Reading a nanobody's interface with RidA

The starting design is a 121-residue nanobody that lies against the strands and nearby loops of its target, the enamine deaminase RidA from Pseudomonadota.

Target sequence: MSEFMVNFIAFNESRDTCQMVLVEGPWDGDIEDHLRGLQDRMFGCLNAALDGQLAAQFPEAKGLNVLIRIDCYDVPRDEVEAFFGRFTDGIAAMSDYSAAGSPYVCQFLFEISFDTVADA

Starting nanobody: QVQLVESGGGMVQPGGSLRLSCAASGFTVSDYPMSWVRRAPGKGPEWVSTINNGGAYPSYADSVKGRFTISRDNAKNTLYLQMNSLKPEDTALYYCARVPDDYFSGDKRHWGQGTQVTVSS

Predicted complex (target, then binder):
């Protein structure tokens, strides 16, 4: 079940999108080690969605949009935002992670949020 | 209007138990993933647990796994967190949150005042 190491799965209200949610933070220690771990988890989500593992665990997700969302709690915002932008730009340029023709994924979407309790 | 009201906190000794409640209004809790988040003194917020819409798939932070149980009562439109085997490091202000809209809006109406849990010998 946890091969793609998400914190939780959620569906949006219109049920056209399956959200694969990664919770990050609080972070202590080396930022670069944490970013490498986050990168591995995000690729894990992409692979699990494309190879059918997501749909095997959650049949309702088959053929929907897949939103990979990172919910950040007390992490270095500037560094994480820069990483996120670089990752999503890189994925957009890689055909190996395209949803085109997939029976499992309509399209990939990416979102990141930072907790509002500290910033608000 | 979305409102979330946390209750059930208090003081307990290590090893004790508490049940937190989150009464929701303005929406149906079973339609949304719902989370518990805590803030310990002098620390940033920490995600604790989420139950997905439909209630079938709870998830937990490693630090609470096996000790805490998230659940909901759809008839009462209420989310719960059963906390067992409490430790001093569980001392925190506990908030509930609706997942899809809370992270992006910046609107604190999705966080009540929280309920204080204090674990001390």
């Amino acid at each position: 079940m946890s091969e793609f190491m998400v914190n939780f799965i959620a569906f949006n209200e219109s049920r056209d999108t399956c959200q694969m949610v990664l919770v990050e933070g609080p972070w202590d220690g080396d930022i670069e080690d944490h970013l490498r771990g986050l990168q591995d988890r995000m690729f894990g989500c992409l692979n699990a969605a494309l190879d059918g593992q997501l749909a095997a665990q959650f049949p309702e997700a088959k053929g929907l949009n897949v939103l990979i969302r990172i919910d950040c709690y007390d992490v270095p915002r500037d560094e994480v935002e820069a990483f996120f932008g670089r990752f999503t730009d890189g994925i957009a340029a890689m055909s190996d992670y395209s949803a085109a023709g997939s029976p499992y994924v309509c399209q990939f979407l990416f979102e990141i949020s930072f907790d509002t309790v500290a910033d608000a | 209007q979305v409102q979330l009201v946390e209750s059930g906190g208090g003081m307990v000794q290590p090893g004790g138990s508490l049940r937190l409640s989150c009464a929701a209004s303005g929406f149906t809790v079973s339609d949304y993933p719902m989370s518990w988040v805590r803030r310990a003194p002098g620390k940033g917020p920490e995600w604790v647990s989420t139950i997905n819409n439909g209630g079938a798939y709870p998830s937990y932070a490693d630090s609470v796994k096996g000790r805490f149980t998230i659940s909901r009562d759809n008839a009462k439109n209420t989310l719960y967190l059963q906390m067992n085997s409490l430790k001093p490091e569980d001392t925190a202000l506990y908030y509930c949150a609706r997942v899809p809209d809370d992270y992006f809006s910046g609107d604190k109406r999705h966080w009540g005042q929280g309920t204080q849990v204090t674990v001390s010998s």

Numbering runs sequentially along each chain, with no antibody scheme. The binder's W47, T50, V99 and P33 cover target N7, F8 and A10, while its N53 and S59 hydrogen-bond to that strand's backbone. Binder Y32 reaches target E13, and the framework's V37 and P45 rest against target Y73. All structures and binding outcomes here are computed, not measured.

What is the net effect on binding when the starting design receives the CDR3 edits D101R and Y103R?

Result: a predicted gain, and both edits are kept. D101 has no steady partner, whereas R101 forms a salt bridge with target E13 and a backbone hydrogen bond to target Q19. Position 103 moves from grazing target R69, D71 and S113 to lying against target L67 and L109. The new charge pair plausibly helps, but this variant cannot separate the edits.

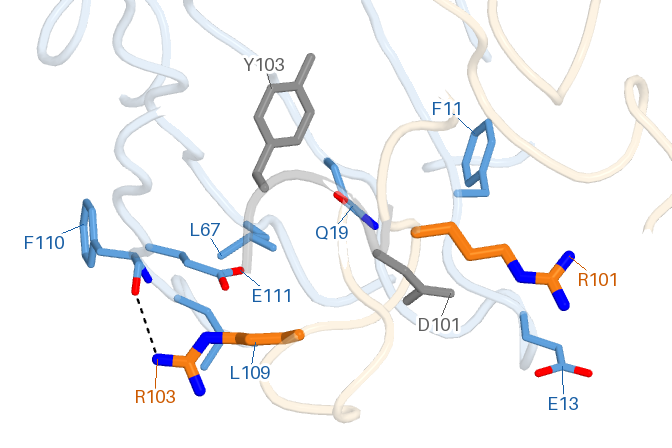
D101R and Y103R near target E13, Q19, L67 and L109, with the old binder laid onto the new pose, old side chains gray, new ones orange and target residues blue. Throughout, dashed lines are the polar contacts of just the one model drawn; a bond that most other predictions lack is treated as absent in the text.

Would the variant with R101K and R103Y bind less well than the best design so far?

Result: yes, it is predicted to bind less well. Lysine keeps the contacts with target E13 and Q19, while the restored tyrosine leaves target L67 and L109 for R69. Either edit could be responsible, and both arginines stay.

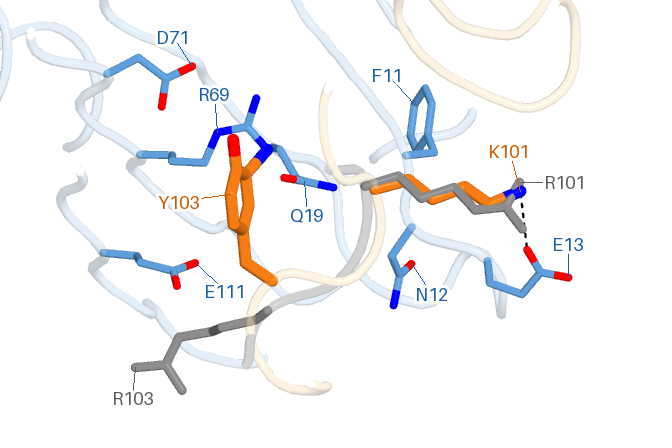
R101K and R103Y near target E13, Q19 and R69.

How would you rate F104H in CDR3: helps, hurts, or neutral?

Result: neutral in the prediction, so F104 stays. Either ring only brushes target E111, which may explain the indifference.

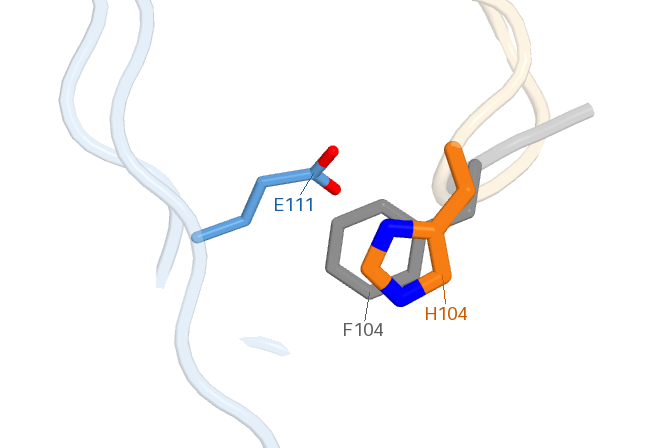
F104H beside target E111.

Is V99E, at the base of CDR3, harmful or helpful to the complex?

Result: very helpful, as modelled, and E99 is carried forward. Glutamate keeps valine's contact with target F8 and adds a salt bridge to target R69, which apparently outweighs having the target's acidic D71 nearby. Binder P33, W47 and S59 also gain contacts along target F8 and A10, while some framework contacts with target Y73 and P26 lapse.

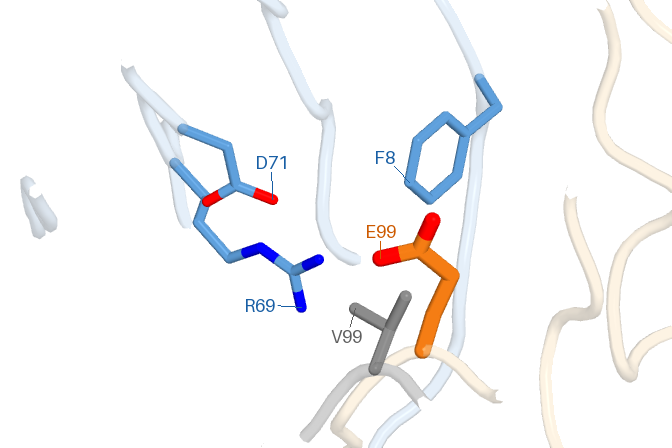
V99E among target F8, R69 and D71.

Does combining N53S in CDR2 with R101D cost us anything in binding?

Result: yes, much predicted binding is lost. The shorter serine gives up hydrogen bonds to target F11 and R15, and aspartate faces target E13 with a like charge where arginine forms a salt bridge. Both changes look unfavorable, though their shares are unknown.

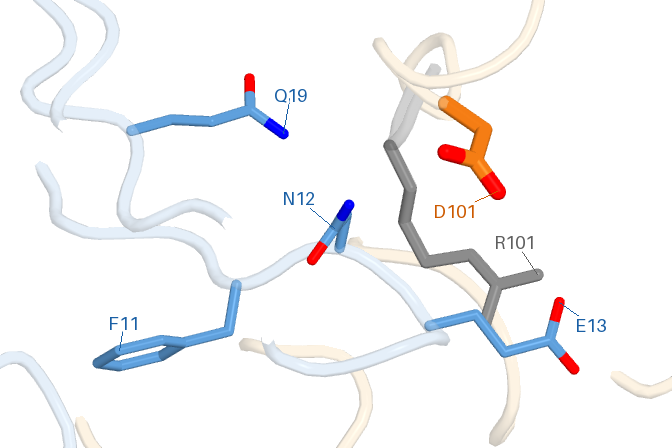
R101D near target N12, E13 and Q19.

What is the net effect of pairing S59T in CDR2 with R103W?

Result: a large predicted loss. In the best design so far, R103 now forms salt bridges with target D71, E111 and D115. Tryptophan lies against target L67 and E111 but has no charge to offer. Threonine keeps the hydrogen bond to target N7 yet loses touch with target F8, so it may contribute too.

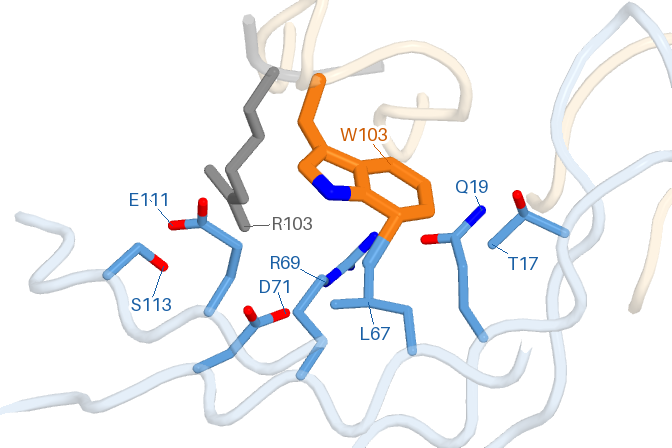
R103W near target L67, D71, E111 and S113.

Would the R101Q variant bind less well than the best design so far?

Result: yes, its computed binding is weaker. Glutamine still touches target E13 and keeps the backbone hydrogen bond to target Q19, but loses the salt bridge and the contact with target N12. A long polar side chain seems an incomplete substitute for a positive one.

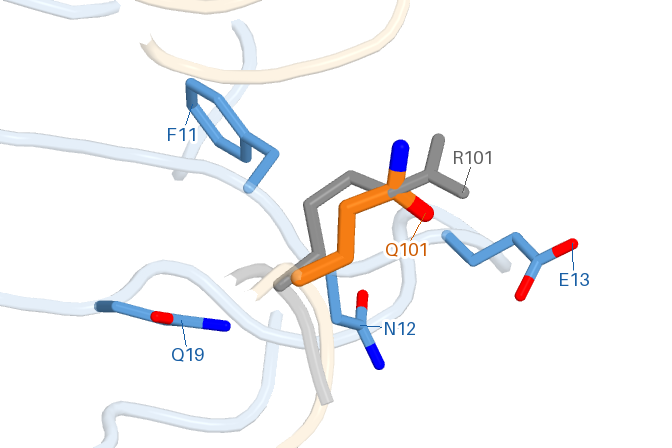
R101Q near target N12, E13 and Q19.

Does R101D on its own help, hurt, or make no difference?

Result: it hurts predicted binding badly. Aspartate still touches target N12 and E13, but sets acid beside acid, and binder R103 loses its bridge to target D71. Together with the glutamine variant, this suggests an order at position 101: positive, then neutral, then negative.

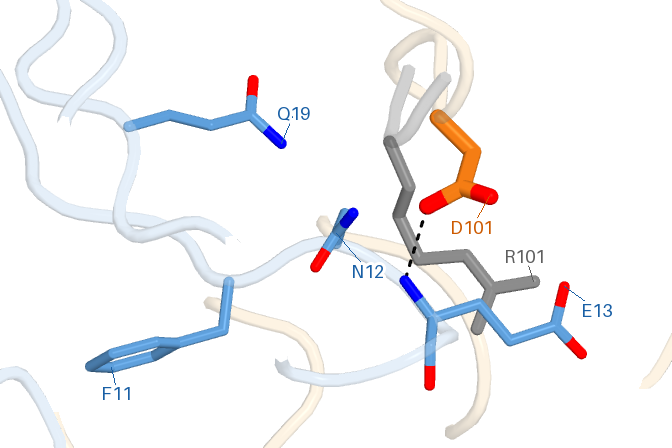
R101D beside target F11, N12, E13 and Q19.

Are R101E and R109L, both in CDR3, together harmful or helpful?

Result: very harmful, by prediction. The edits remove arginines that bridge to target E13 and to target D71 and D115, respectively. The variant cannot be placed reliably on the target, so its contacts are unknown, and lost charge pairing is only a likely explanation.

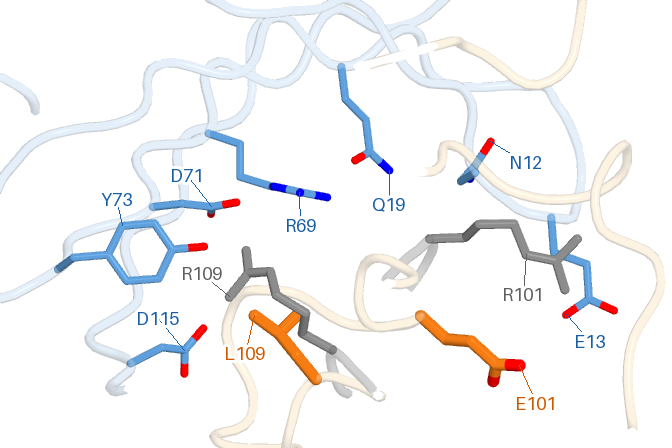
R101E and R109L, laid onto the earlier design's pose, near target E13, D71, Y73 and D115.

Does D102L in CDR3 cost us anything?

Result: yes, a great deal of modelled binding. Neither side chain holds a steady target contact, so direct contacts do not explain it. Neighboring binder R103 loses its bridge to target D71, hinting that aspartate helps arrange the loop.

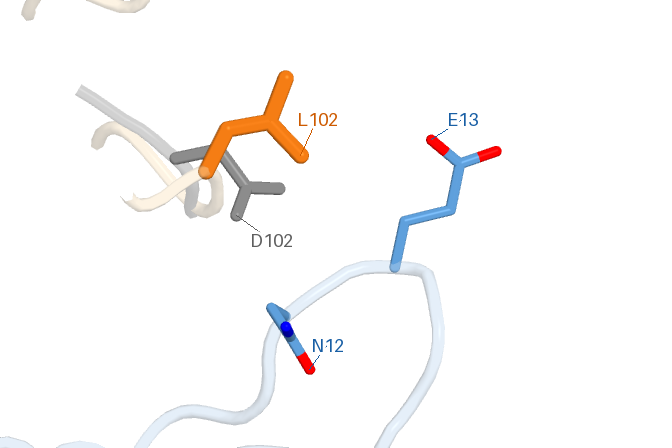
D102L near target N12 and E13.

What is the net effect on binding of G54K in CDR2?

Result: a large computed loss. Glycine only skims target F11, R15 and E60, while lysine presses against them and brings its positive charge close to that arginine. Repulsion, crowding or the loss of glycine's backbone freedom could outweigh the added contact.

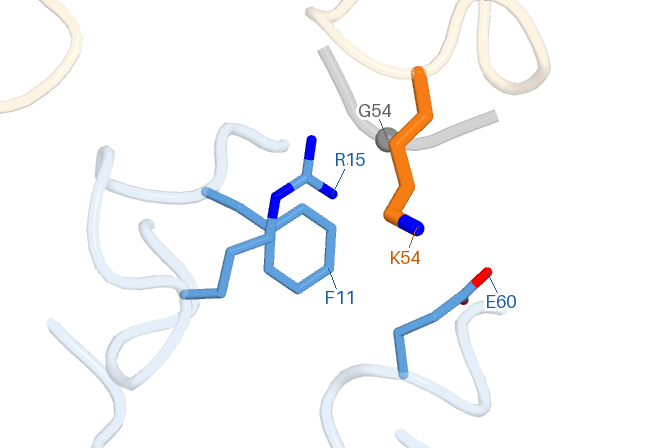
G54K among target F11, R15 and E60.

Would the R109P variant bind less well than the best design so far?

Result: yes, far less well in the prediction. R109 bridges to target D71 and D115 and hydrogen-bonds to target Y73, whereas proline scarcely reaches D115. Proline also restricts the backbone, so the cost may go beyond the missing charge.

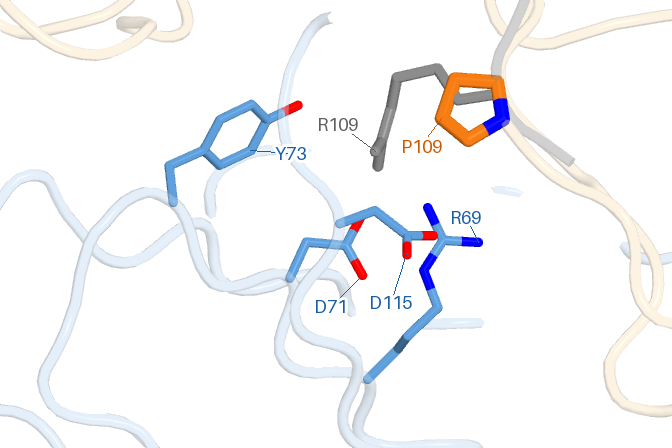
R109P near target D71, Y73 and D115.

How would you rate S105R in CDR3: helps, hurts, or neutral?

Result: it helps predicted binding, and R105 joins the best design so far. Serine has no steady partner, but arginine reaches target E13 for a salt bridge. This loop glutamate, already paired with binder R101, appears to have room for another positive neighbor.

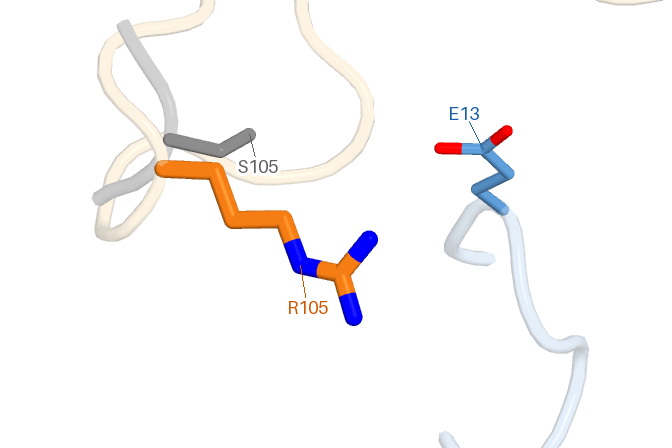
S105R beside target E13.

Is D102G harmful or helpful to the complex?

Result: very harmful, as computed. D102 now hydrogen-bonds to the backbone of target E13, despite their like charges. Glycine loses that bond, and binder R103 loses its bridge to target D115. Both replacements at 102 disturb R103, which supports a loop-shaping role for aspartate.

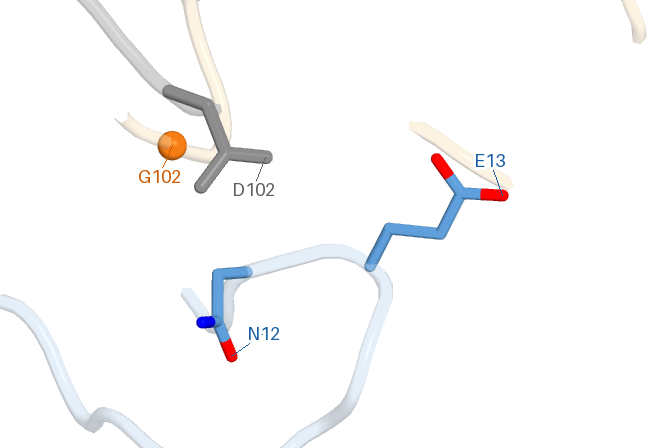
D102G near target N12 and E13.

Does N52M in CDR2 cost us anything in binding?

Result: yes, predicted binding falls. Methionine touches more of the target, covering I9, F11 and F58, but gives up asparagine's hydrogen bond to the I9 backbone. Binder N53 also loses contacts with target F11 and R15. A well-placed polar group seems worth more here than extra hydrophobic surface.

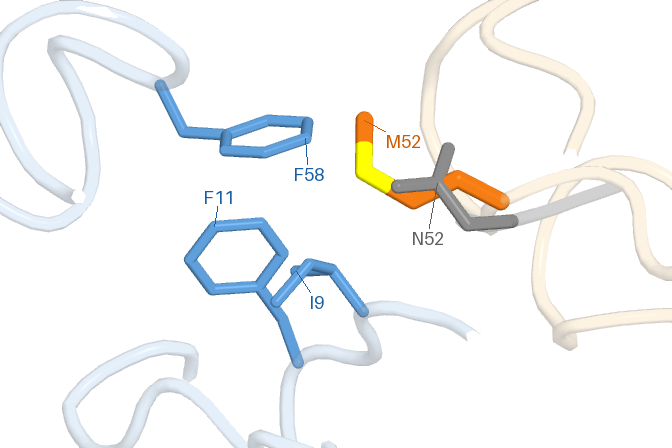
N52M among target I9, F11 and F58.

What is the net effect of P33L in CDR1?

Result: a large loss in modelled binding. Proline sits against target A10, and leucine extends to target F8 as well. However, binder N52 and N53 lose their hydrogen bonds to the target strand, suggesting that the bulkier side chain displaces CDR2.

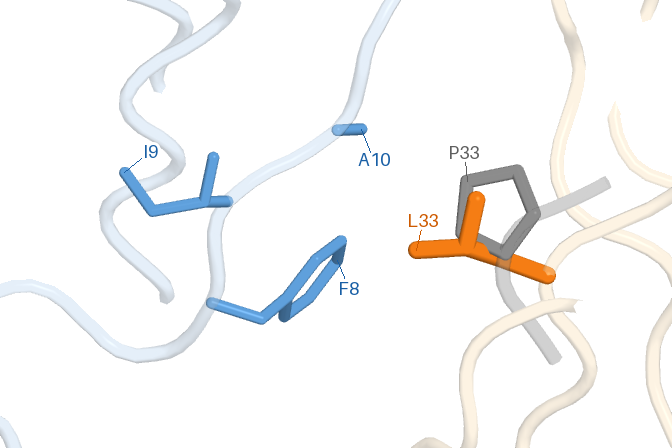
P33L beside target F8, I9 and A10.

Would the E99M variant bind less well than the best design so far?

Result: yes, it is expected to bind far less well. Methionine loses the salt bridge to target R69 and makes only glancing contact with target F8 and its surroundings. Since valine also fares much worse than glutamate, the negative charge is probably what this position needs.

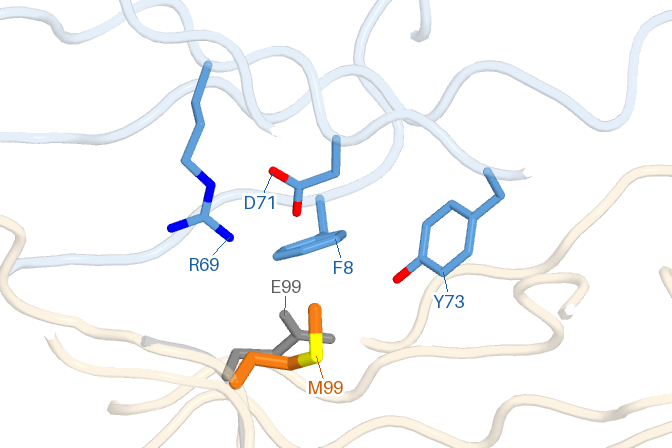
E99M among target F8, R69, D71 and Y73.

Does P33R help, hurt, or make no difference?

Result: it hurts greatly in the prediction. Arginine adds contact with target F8 and a hydrogen bond to target Q19, but approaches the target's positive R69, and binder N53 loses its hold on target F11 and R15. Uncharged leucine also disrupts N53, so bulk or the loss of proline's rigidity is the likelier common cause.

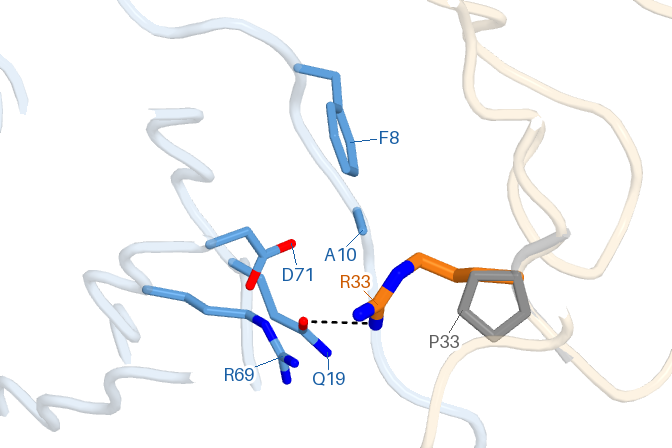
P33R near target F8, A10, Q19 and R69, with the old binder laid onto the new pose.

The best design overall carries V99E, D101R, Y103R and S105R. It is predicted to bind far better than the start, with a confidently modelled interface.

Final nanobody: QVQLVESGGGMVQPGGSLRLSCAASGFTVSDYPMSWVRRAPGKGPEWVSTINNGGAYPSYADSVKGRFTISRDNAKNTLYLQMNSLKPEDTALYYCAREPRDRFRGDKRHWGQGTQVTVSS

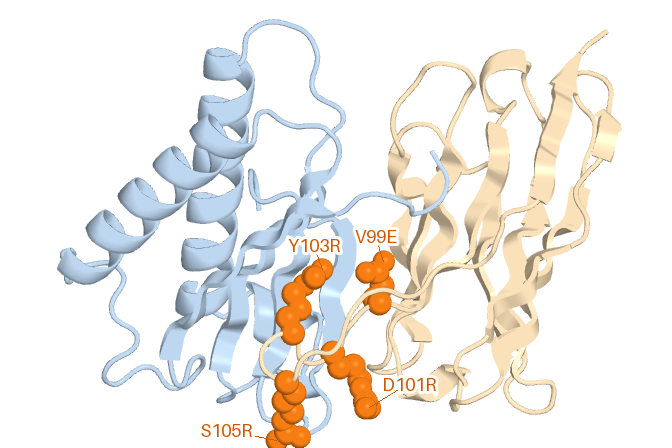
The whole final complex, with the target pale blue, the binder pale orange and the side chains that differ from the start as orange spheres.

Against this target, the predictions favor a CDR3 whose charges are matched site by site. That means glutamate at 99 for target R69, arginines at 101 and 105 for target E13, and arginines at 103 and 109 for the target's acidic patch of D71, E111 and D115. Aspartate is favored at 102, probably to support the loop, while 104 accepts phenylalanine or histidine.

Along the target strand from N7 to F11, they favor compact binder residues: proline at 33, glycine at 54, and N52, N53 and S59 to hydrogen-bond to the target backbone. The framework's P45, W47 and W111, which no variant alters, supply nonpolar contact with target F8, Y73 and V117.

The changes to avoid, by these predictions, are a neutral or acidic residue at 101, a nonpolar one at 99, proline at 109, the loss of D102, and added bulk at 33, 52 or 54, where touching more of the target comes with weaker modelled binding.